Side-chain changes in a minibinder against a bacterial nucleotidyltransferase domain protein

The target is a bacterial polymerase beta nucleotidyltransferase domain-containing protein.

Target sequence: MAQTKKLISVEEIKDRLEPVFQDEGLQLVLLFGSVVSGGPHRHSDIDIAFLFDTTVDILSLTNRVIRLLHVDNIDVIDLSHASPLLKFSIVNKSKCLYEREDGIFNTFYSLAFRMYIDTKKLRDARALAIKHFLRERGLG

Starting binder: SELAAVRALLALLHAIFEALSREFERLLAIRGEEVKPERNRAFSAVRHATSEVVEKFERAEELEEELQ

Predicted complex (target, then binder):
Amino acid sequence: MAQTKKLISVEEIKDRLEPVFQDEGLQLVLLFGSVVSGGPHRHSDIDIAFLFDTTVDILSLTNRVIRLLHVDNIDVIDLSHASPLLKFSIVNKSKCLYEREDGIFNTFYSLAFRMYIDTKKLRDARALAIKHFLRERGLG
Amino acid sequence: SELAAVRALLALLHAIFEALSREFERLLAIRGEEVKPERNRAFSAVRHATSEVVEKFERAEELEEELQ
Repeated sequence: MAQTKKLISVEEIKDRLEPVFQDEGLQLVLLFGSVVSGGPHRHSDIDIAFLFDTTVDILSLTNRVIRLLHVDNIDVIDLSHASPLLKFSIVNKSKCLYEREDGIFNTFYSLAFRMYIDTKKLRDARALAIKHFLRERGLG
Repeated sequence: SELAAVRALLALLHAIFEALSREFERLLAIRGEEVKPERNRAFSAVRHATSEVVEKFERAEELEEELQ
């Protein structure tokens, strides 16, 4: 009987990360990237985003996650410092592995959504201004 | 245009999300834990719809940039 080594599953990732879920200040853990969206391949990257309500040493956290998951292809994101566009991209392409209490994911999603809308309004206003500038000069 | 229509839909979805948030905060205070499954279902539906619209919006932005 031939056996193919199973790629690490979302549930196994969640189980192995359980010690991190006990960290003080941790609010939210989201799994995203190719392991979620494209189906796992043997060399899929694991992308994990963390939201803390305290300062976190992201390098120390990354090393700890690598040790817990026994893989090298890991990107760890600090959600509190992610750009508005990155925040919203992550929450729309992720599975929630952990929230400290019910409702935190929805609250963060709402915040990220608001920031995305506000950012897009500013980008569109600038794009419109550039377009008007060019049109005034017969360039576009 | 497609971009303008999708932007309006995103603004509407955001308004719906905020209205649901306010209403379920009120209901949670009155009825307690029993409203959480309904709240979670409602937010999940809006998040799912929003994710689909965002994908279309960003694709439309990419196409418009390629045509300029």

All structures and effects described here come from comparing computer predictions of the complex, and none has been measured.

The first mutant adds A11→L and E58→Q to the starting binder, our initial template, and predicted affinity falls sharply. In helix 1, leucine rests against the target's I117, which alanine only grazed. In helix 2, glutamine drops the hydrogen bond that glutamate made to the target's Y116, and elsewhere binder R7 loses its salt bridge to target D124. These polar losses may outweigh the extra packing, though neither mutation can be blamed individually.

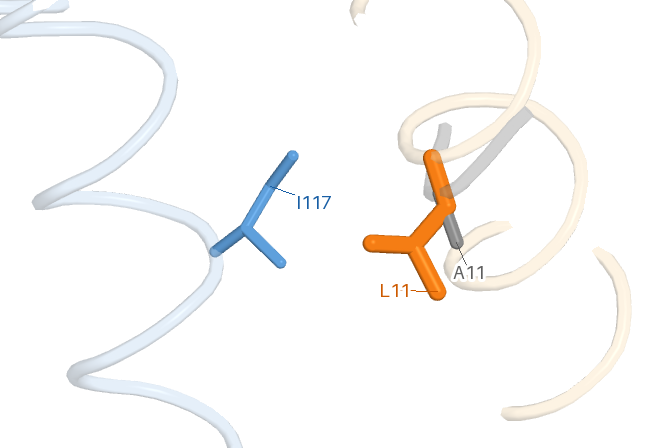
A11→L beside the target's I117, with the old side chain in gray, the new one in orange and the target in blue. The close-ups each come from a single predicted structure, whose polar contacts are dashed; the text counts only contacts that most of the models share.

Pairing N40→K with R47→Y, both in helix 2, is expected to reduce affinity greatly. In the template, N40 just brushes the target's D102 and N106, while R47 lies against target F105 and Y109 and hydrogen bonds to N106. A rigid ring may be a poor substitute for arginine's long, flexible chain, but the mutant cannot be placed reliably, so its contacts are unknown.

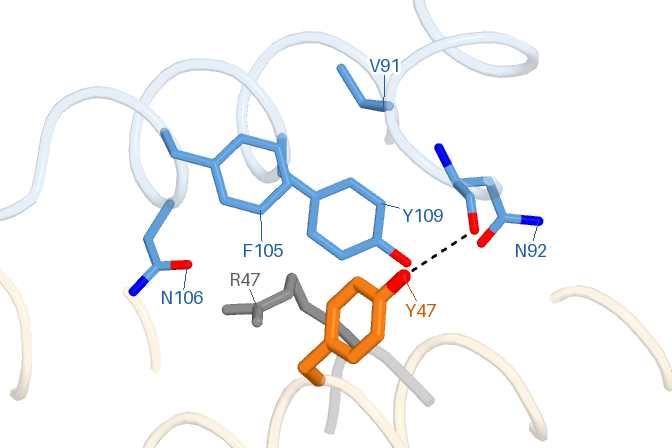
R47→Y with target residues including F105, N106 and Y109.

With L10→S and R47→P, predicted affinity drops steeply. Serine removes the greasy helix 1 side chain that met the target's F113. Proline removes the arginine and, lacking a backbone NH, probably distorts helix 2. Either could explain why no dependable complex emerges.

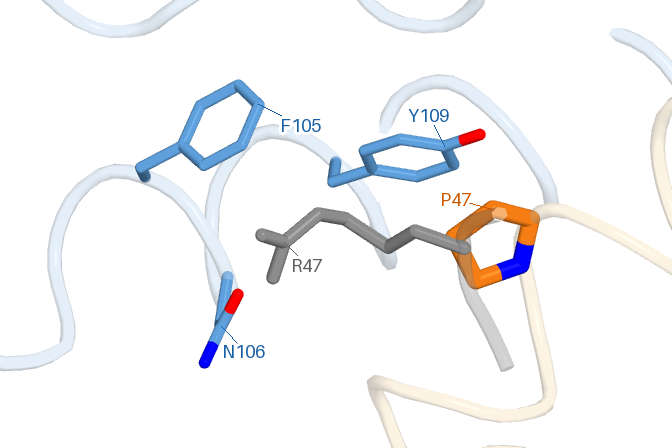
R47→P near the target's F105, N106 and Y109.

E61→D, toward the end of helix 2, is expected to reduce affinity. The shorter acid keeps the salt bridge to the target's K120 and no longer sits close to the like charge of target D124. Binder E58 also pairs with that lysine, and binder F17 replaces L13 against target F113. These contacts do not readily explain the decline.

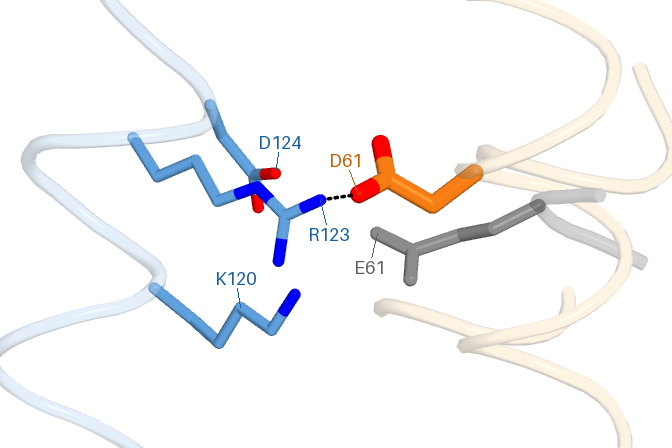
E61→D with the target's K120, R123 and D124.

Next come N40→L and F57→Y, which lower predicted affinity by a wide margin. Leucine puts a hydrophobic group at a position bordering the target's polar D102 and N106. Tyrosine adds a hydroxyl to a ring that leaned on target Y116 and K120. Either change could leave a polar group without a partner, but the modelled arrangement is too uncertain to tell.

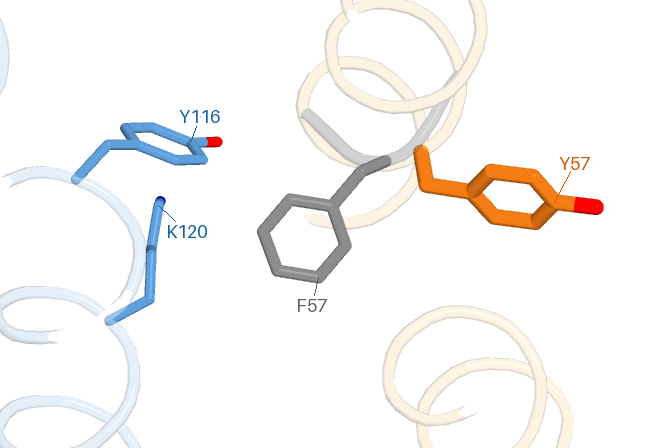
F57→Y overlaid on the template's pose, beside the target's Y116 and K120.

For F17→L with R47→D, the result is a large fall in predicted affinity. F17 in helix 1 covered the target's Y109 and S110, and R47 touched the same tyrosine from helix 2. Shrinking both side chains plausibly strips that ring of its packing, although the mutant has no trustworthy placement in which to check this.

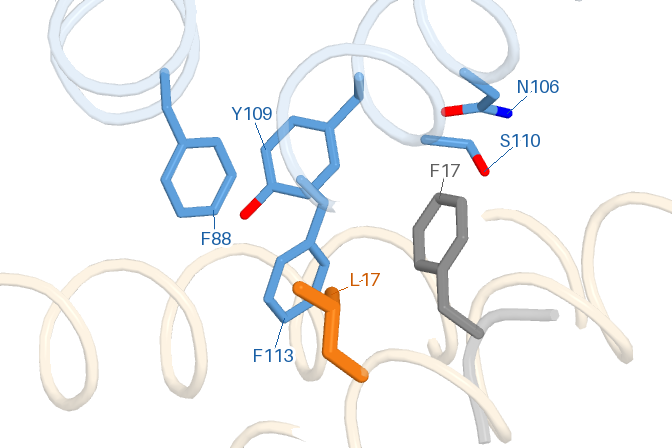
F17→L overlaid on the template's pose, with target residues including Y109, S110 and F113.

Predicted affinity also falls heavily when R7→A accompanies R47→P. Alanine cannot form the salt bridge that R7, early in helix 1, made to the target's D124, and the binder's position is again unresolved. Since the proline could be damaging enough alone, this says little about R7.

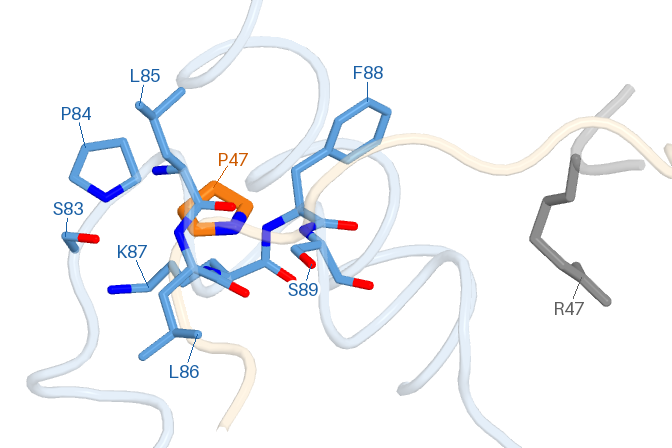
R47→P overlaid on the template's pose, with the target's S83 through S89.

R47→L plus E61→W is expected to reduce affinity severely. Leucine is hydrophobic like arginine's stem but cannot reproduce its hydrogen bond to the target's N106, and tryptophan has no charge to offer target K120. Losing polar anchors at two separate points on helix 2 may be why no clear binding mode appears.

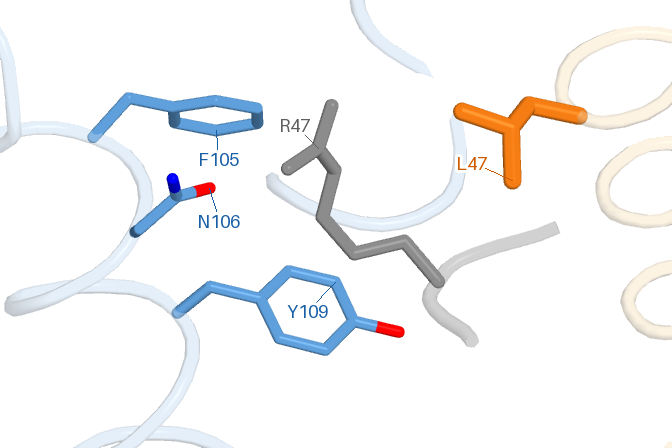
R47→L overlaid on the template's pose, near the target's F105, N106 and Y109.

R39→K, near the start of helix 2, raises predicted affinity sharply. Arginine formed a salt bridge with D102 in a target loop, whereas lysine makes no lasting contact, and the binder shifts. Binder F17 now lies on target F113, which binder L13 leaves, and H14 reaches target K121. Binder R7 gives up target D124 and ends up near the like-charged K131. One reading is that the old salt bridge held the binder in a less favorable position. This mutant becomes the template.

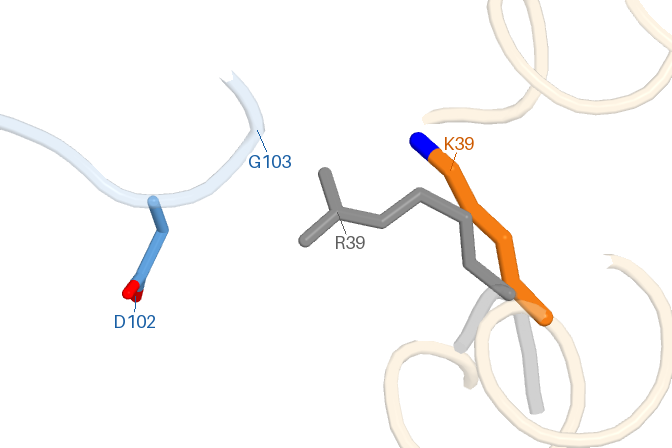
R39→K beside the target's D102 and G103.

On that template, E18→D with S21→A leaves predicted affinity essentially unchanged. Both sit in helix 1. Aspartate retains the salt bridge to the target's R114, while alanine still touches target F113 but loses serine's hydrogen bond to that arginine. Binder E25 gains a salt bridge to it, which may compensate. Neither mutation is kept.

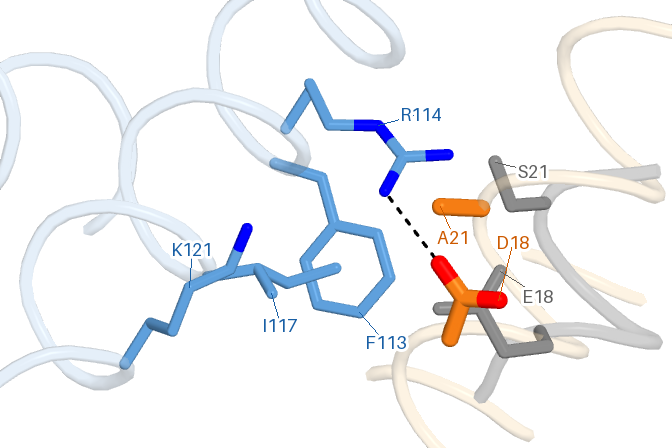
S21→A and E18→D with the target's F113, R114, I117 and K121.

L28→Q, late in helix 1, brings a steep drop in predicted affinity. Leucine nestled against the target's N106 and T107, but glutamine only skims target D102. The binder moves, with its L13 returning to target F113 and its F17 leaving, partly undoing the earlier shift. Although its neighbors are polar, leucine probably steadies this end of the helix by fitting against their carbon atoms.

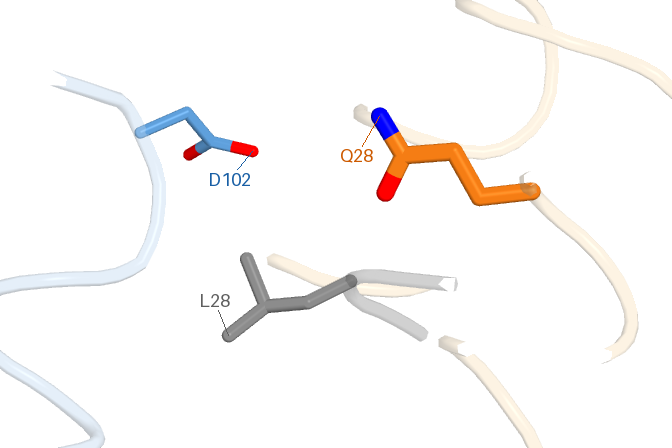
L28→Q near the target's D102, with the template superimposed on the mutant's pose.

Combining F24→L and E58→V is expected to reduce affinity greatly. F24 in helix 1 spanned the target's Y109, S110 and F113, whereas leucine meets target N106 in a displaced complex. Valine trades the hydrogen bond to target Y116 for contact with F88 on the target, and binder F17 also leaves that tyrosine. The new packing apparently fails to replace the old, but the two effects cannot be separated.

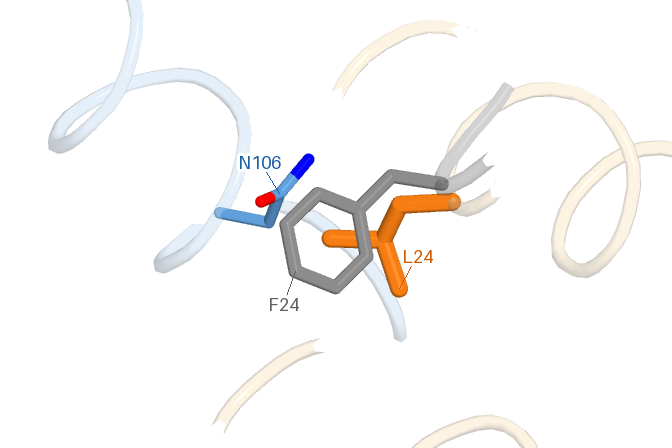
F24→L near the target's N106, with the template superimposed on the mutant's pose.

With F17→M and F24→Q, predicted affinity rises. Methionine keeps the target's F113 and I117 but lets go of Y116, and glutamine retains only target Y109. Meanwhile binder E18 settles against target I117, E25 pairs with target R114, and V54 reaches target F113 as binder L20 withdraws. Replacing two rigid rings with flexible chains may let the surrounding residues seat better, though neither mutation can take the credit alone. Both join K39 in the template.

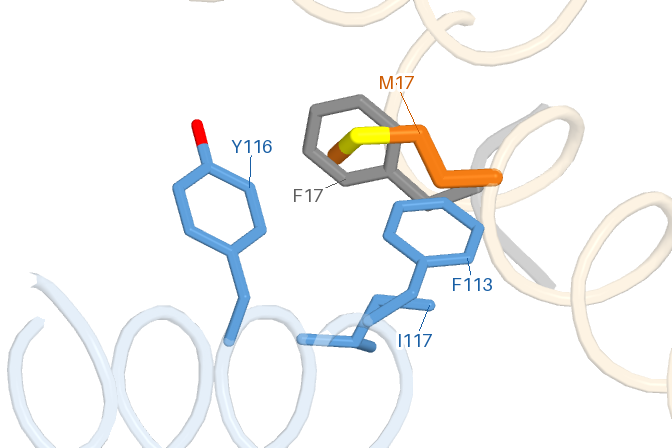
F17→M with the target's F113, Y116 and I117.

L20→V together with E58→W cuts predicted affinity drastically. L20 in helix 1 was by now only marginally in touch with the target's F113, while E58 accepted a hydrogen bond from target Y116. Tryptophan is bulky and cannot play that role, and valine is less suited to a helix than leucine. Both explanations are tentative because the binder's placement is uncertain.

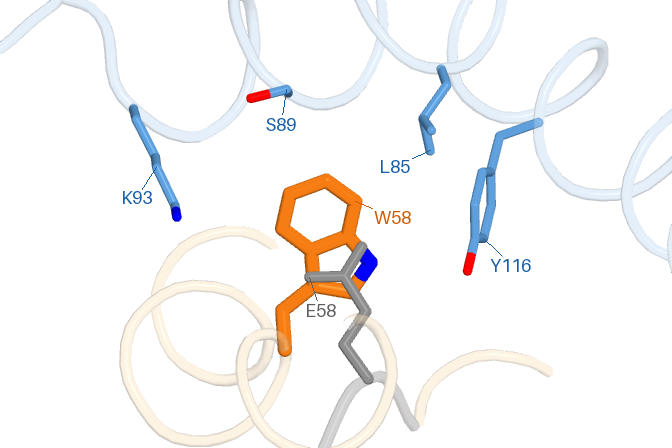
E58→W among the target's L85, S89, K93 and Y116.

E25→S makes no appreciable difference to predicted affinity. This helix 1 position loses its salt bridge to the target's R114, and serine hardly reaches target S110. The bridge seems dispensable, perhaps because binder E18 and S21 already engage the same arginine. The template keeps E25.

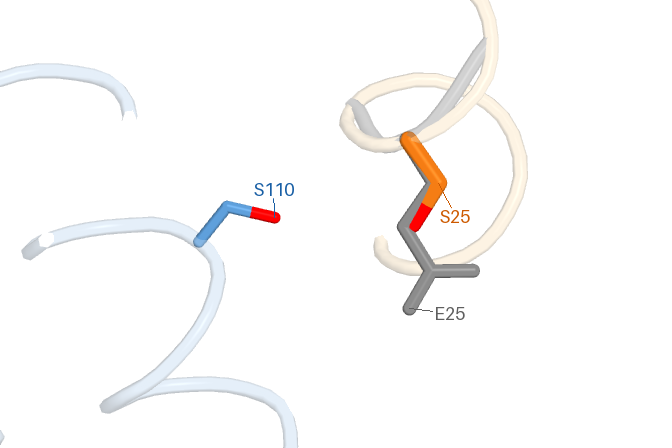
E25→S near the target's S110, with the template superimposed on the mutant's pose.

E18→F alone is expected to reduce affinity substantially. Glutamate bridged the target's R114 and K121 and lay along I117, despite the nearby negative charge of target D118. Phenylalanine makes only glancing contact with target S110 and R114. Binder H14 picks up target I117, while binder F43 loses target Y109. The likeliest lesson is that this basic patch needs an acid, which also fits the tolerance of aspartate earlier.

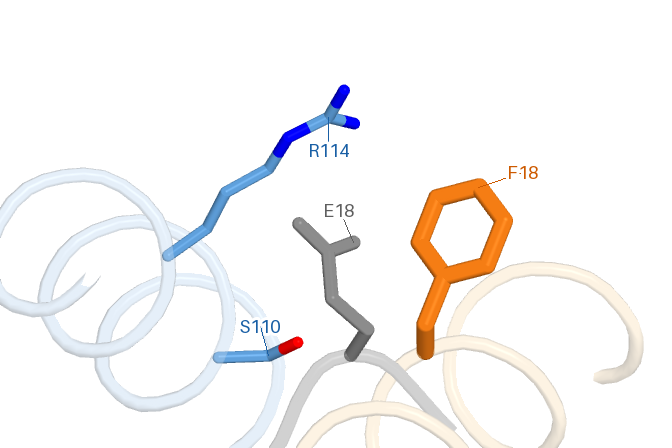
E18→F near the target's S110 and R114, with the template superimposed on the mutant's pose.

When H14→V is paired with E18→L, predicted affinity plunges. H14 rested on the target's K120 and hydrogen bonded to its D124, a bond valine's side chain cannot make. Leucine likewise cannot form the salt bridges of E18. No reliable complex is modelled, but two hydrophobic groups seem a poor match for this charged stretch, and losing the acid could be enough by itself.

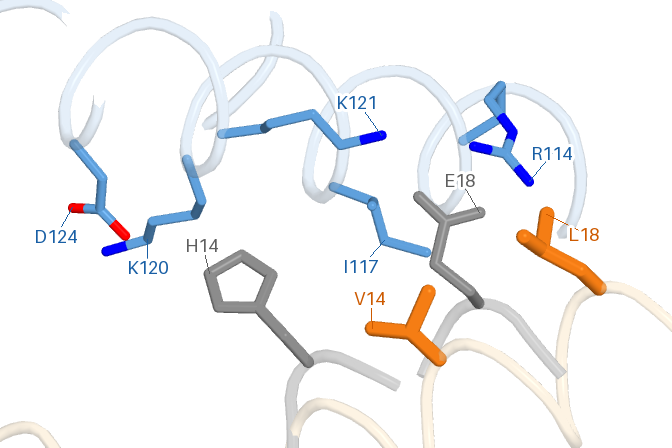
E18→L and H14→V overlaid on the template's pose, with the target's R114, I117, K120, K121 and D124.

R47→D on its own causes a large fall in predicted affinity. Arginine lay across the target's F105 and Y109, with a backbone hydrogen bond to the latter, while aspartate finds no stable partner. The binder shifts, losing the packing of its F43 on target Y109 and its E61 on target K120. A short acid probably cannot cover those rings, and the result suggests that removing R47 contributed to the earlier paired losses too.

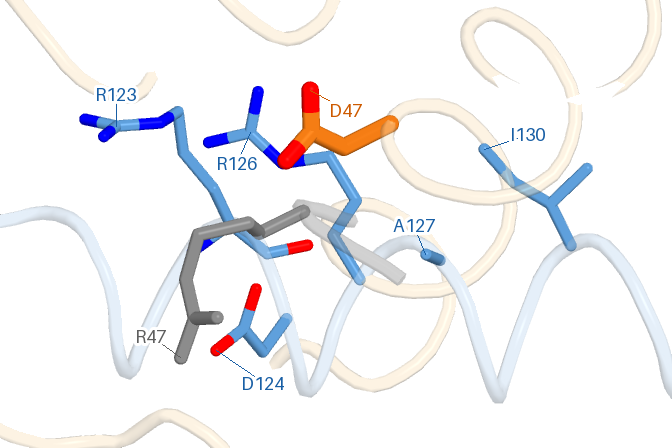
R47→D with target residues including R123, D124 and R126, with the template superimposed on the mutant's pose.

The best design overall carries F17→M, F24→Q and R39→K, and its predicted affinity is far above that of the starting binder.

Final binder: SELAAVRALLALLHAIMEALSREQERLLAIRGEEVKPEKNRAFSAVRHATSEVVEKFERAEELEEELQ

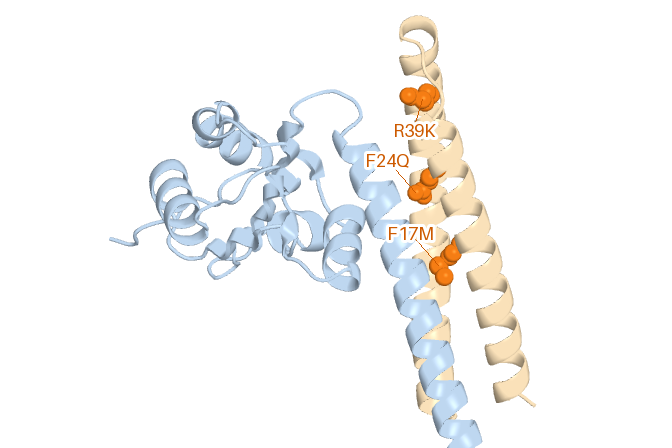
The whole final complex, with the target in pale blue, the binder in pale orange and the side chains that differ from the start as orange spheres.

The predictions favor a binder that covers the target's hydrophobic residues and pairs with the charges beside them. In the confidently modelled final complex, binder M17, S21, T50 and V54 surround target F113, while binder Q24, F43, R47 and T50 meet target Y109. Flexible methionine and glutamine at 17 and 24 are preferred, as a pair, to two phenylalanines.

Single mutations give the clearest guidance on the binder's side chains. They favor an acid at 18 for the target's R114 and K121, leucine at 28 against its N106 and T107, and a long arginine at 47 over its F105 and Y109. Glutamate is preferred to aspartate at 61, opposite target K120, and lysine to arginine at 39, even at the cost of a salt bridge. The hydrogen bonds from binder H14 to target D124 and from binder E58 to target Y116 look worth keeping, although those positions changed only in double mutants. Binder positions 21 and 25 appear more forgiving.

The changes to avoid, by these predictions, are hydrophobic replacements for the binder's E18, glutamine at 28 and the loss of R47, with added caution about giving up the acid at 58.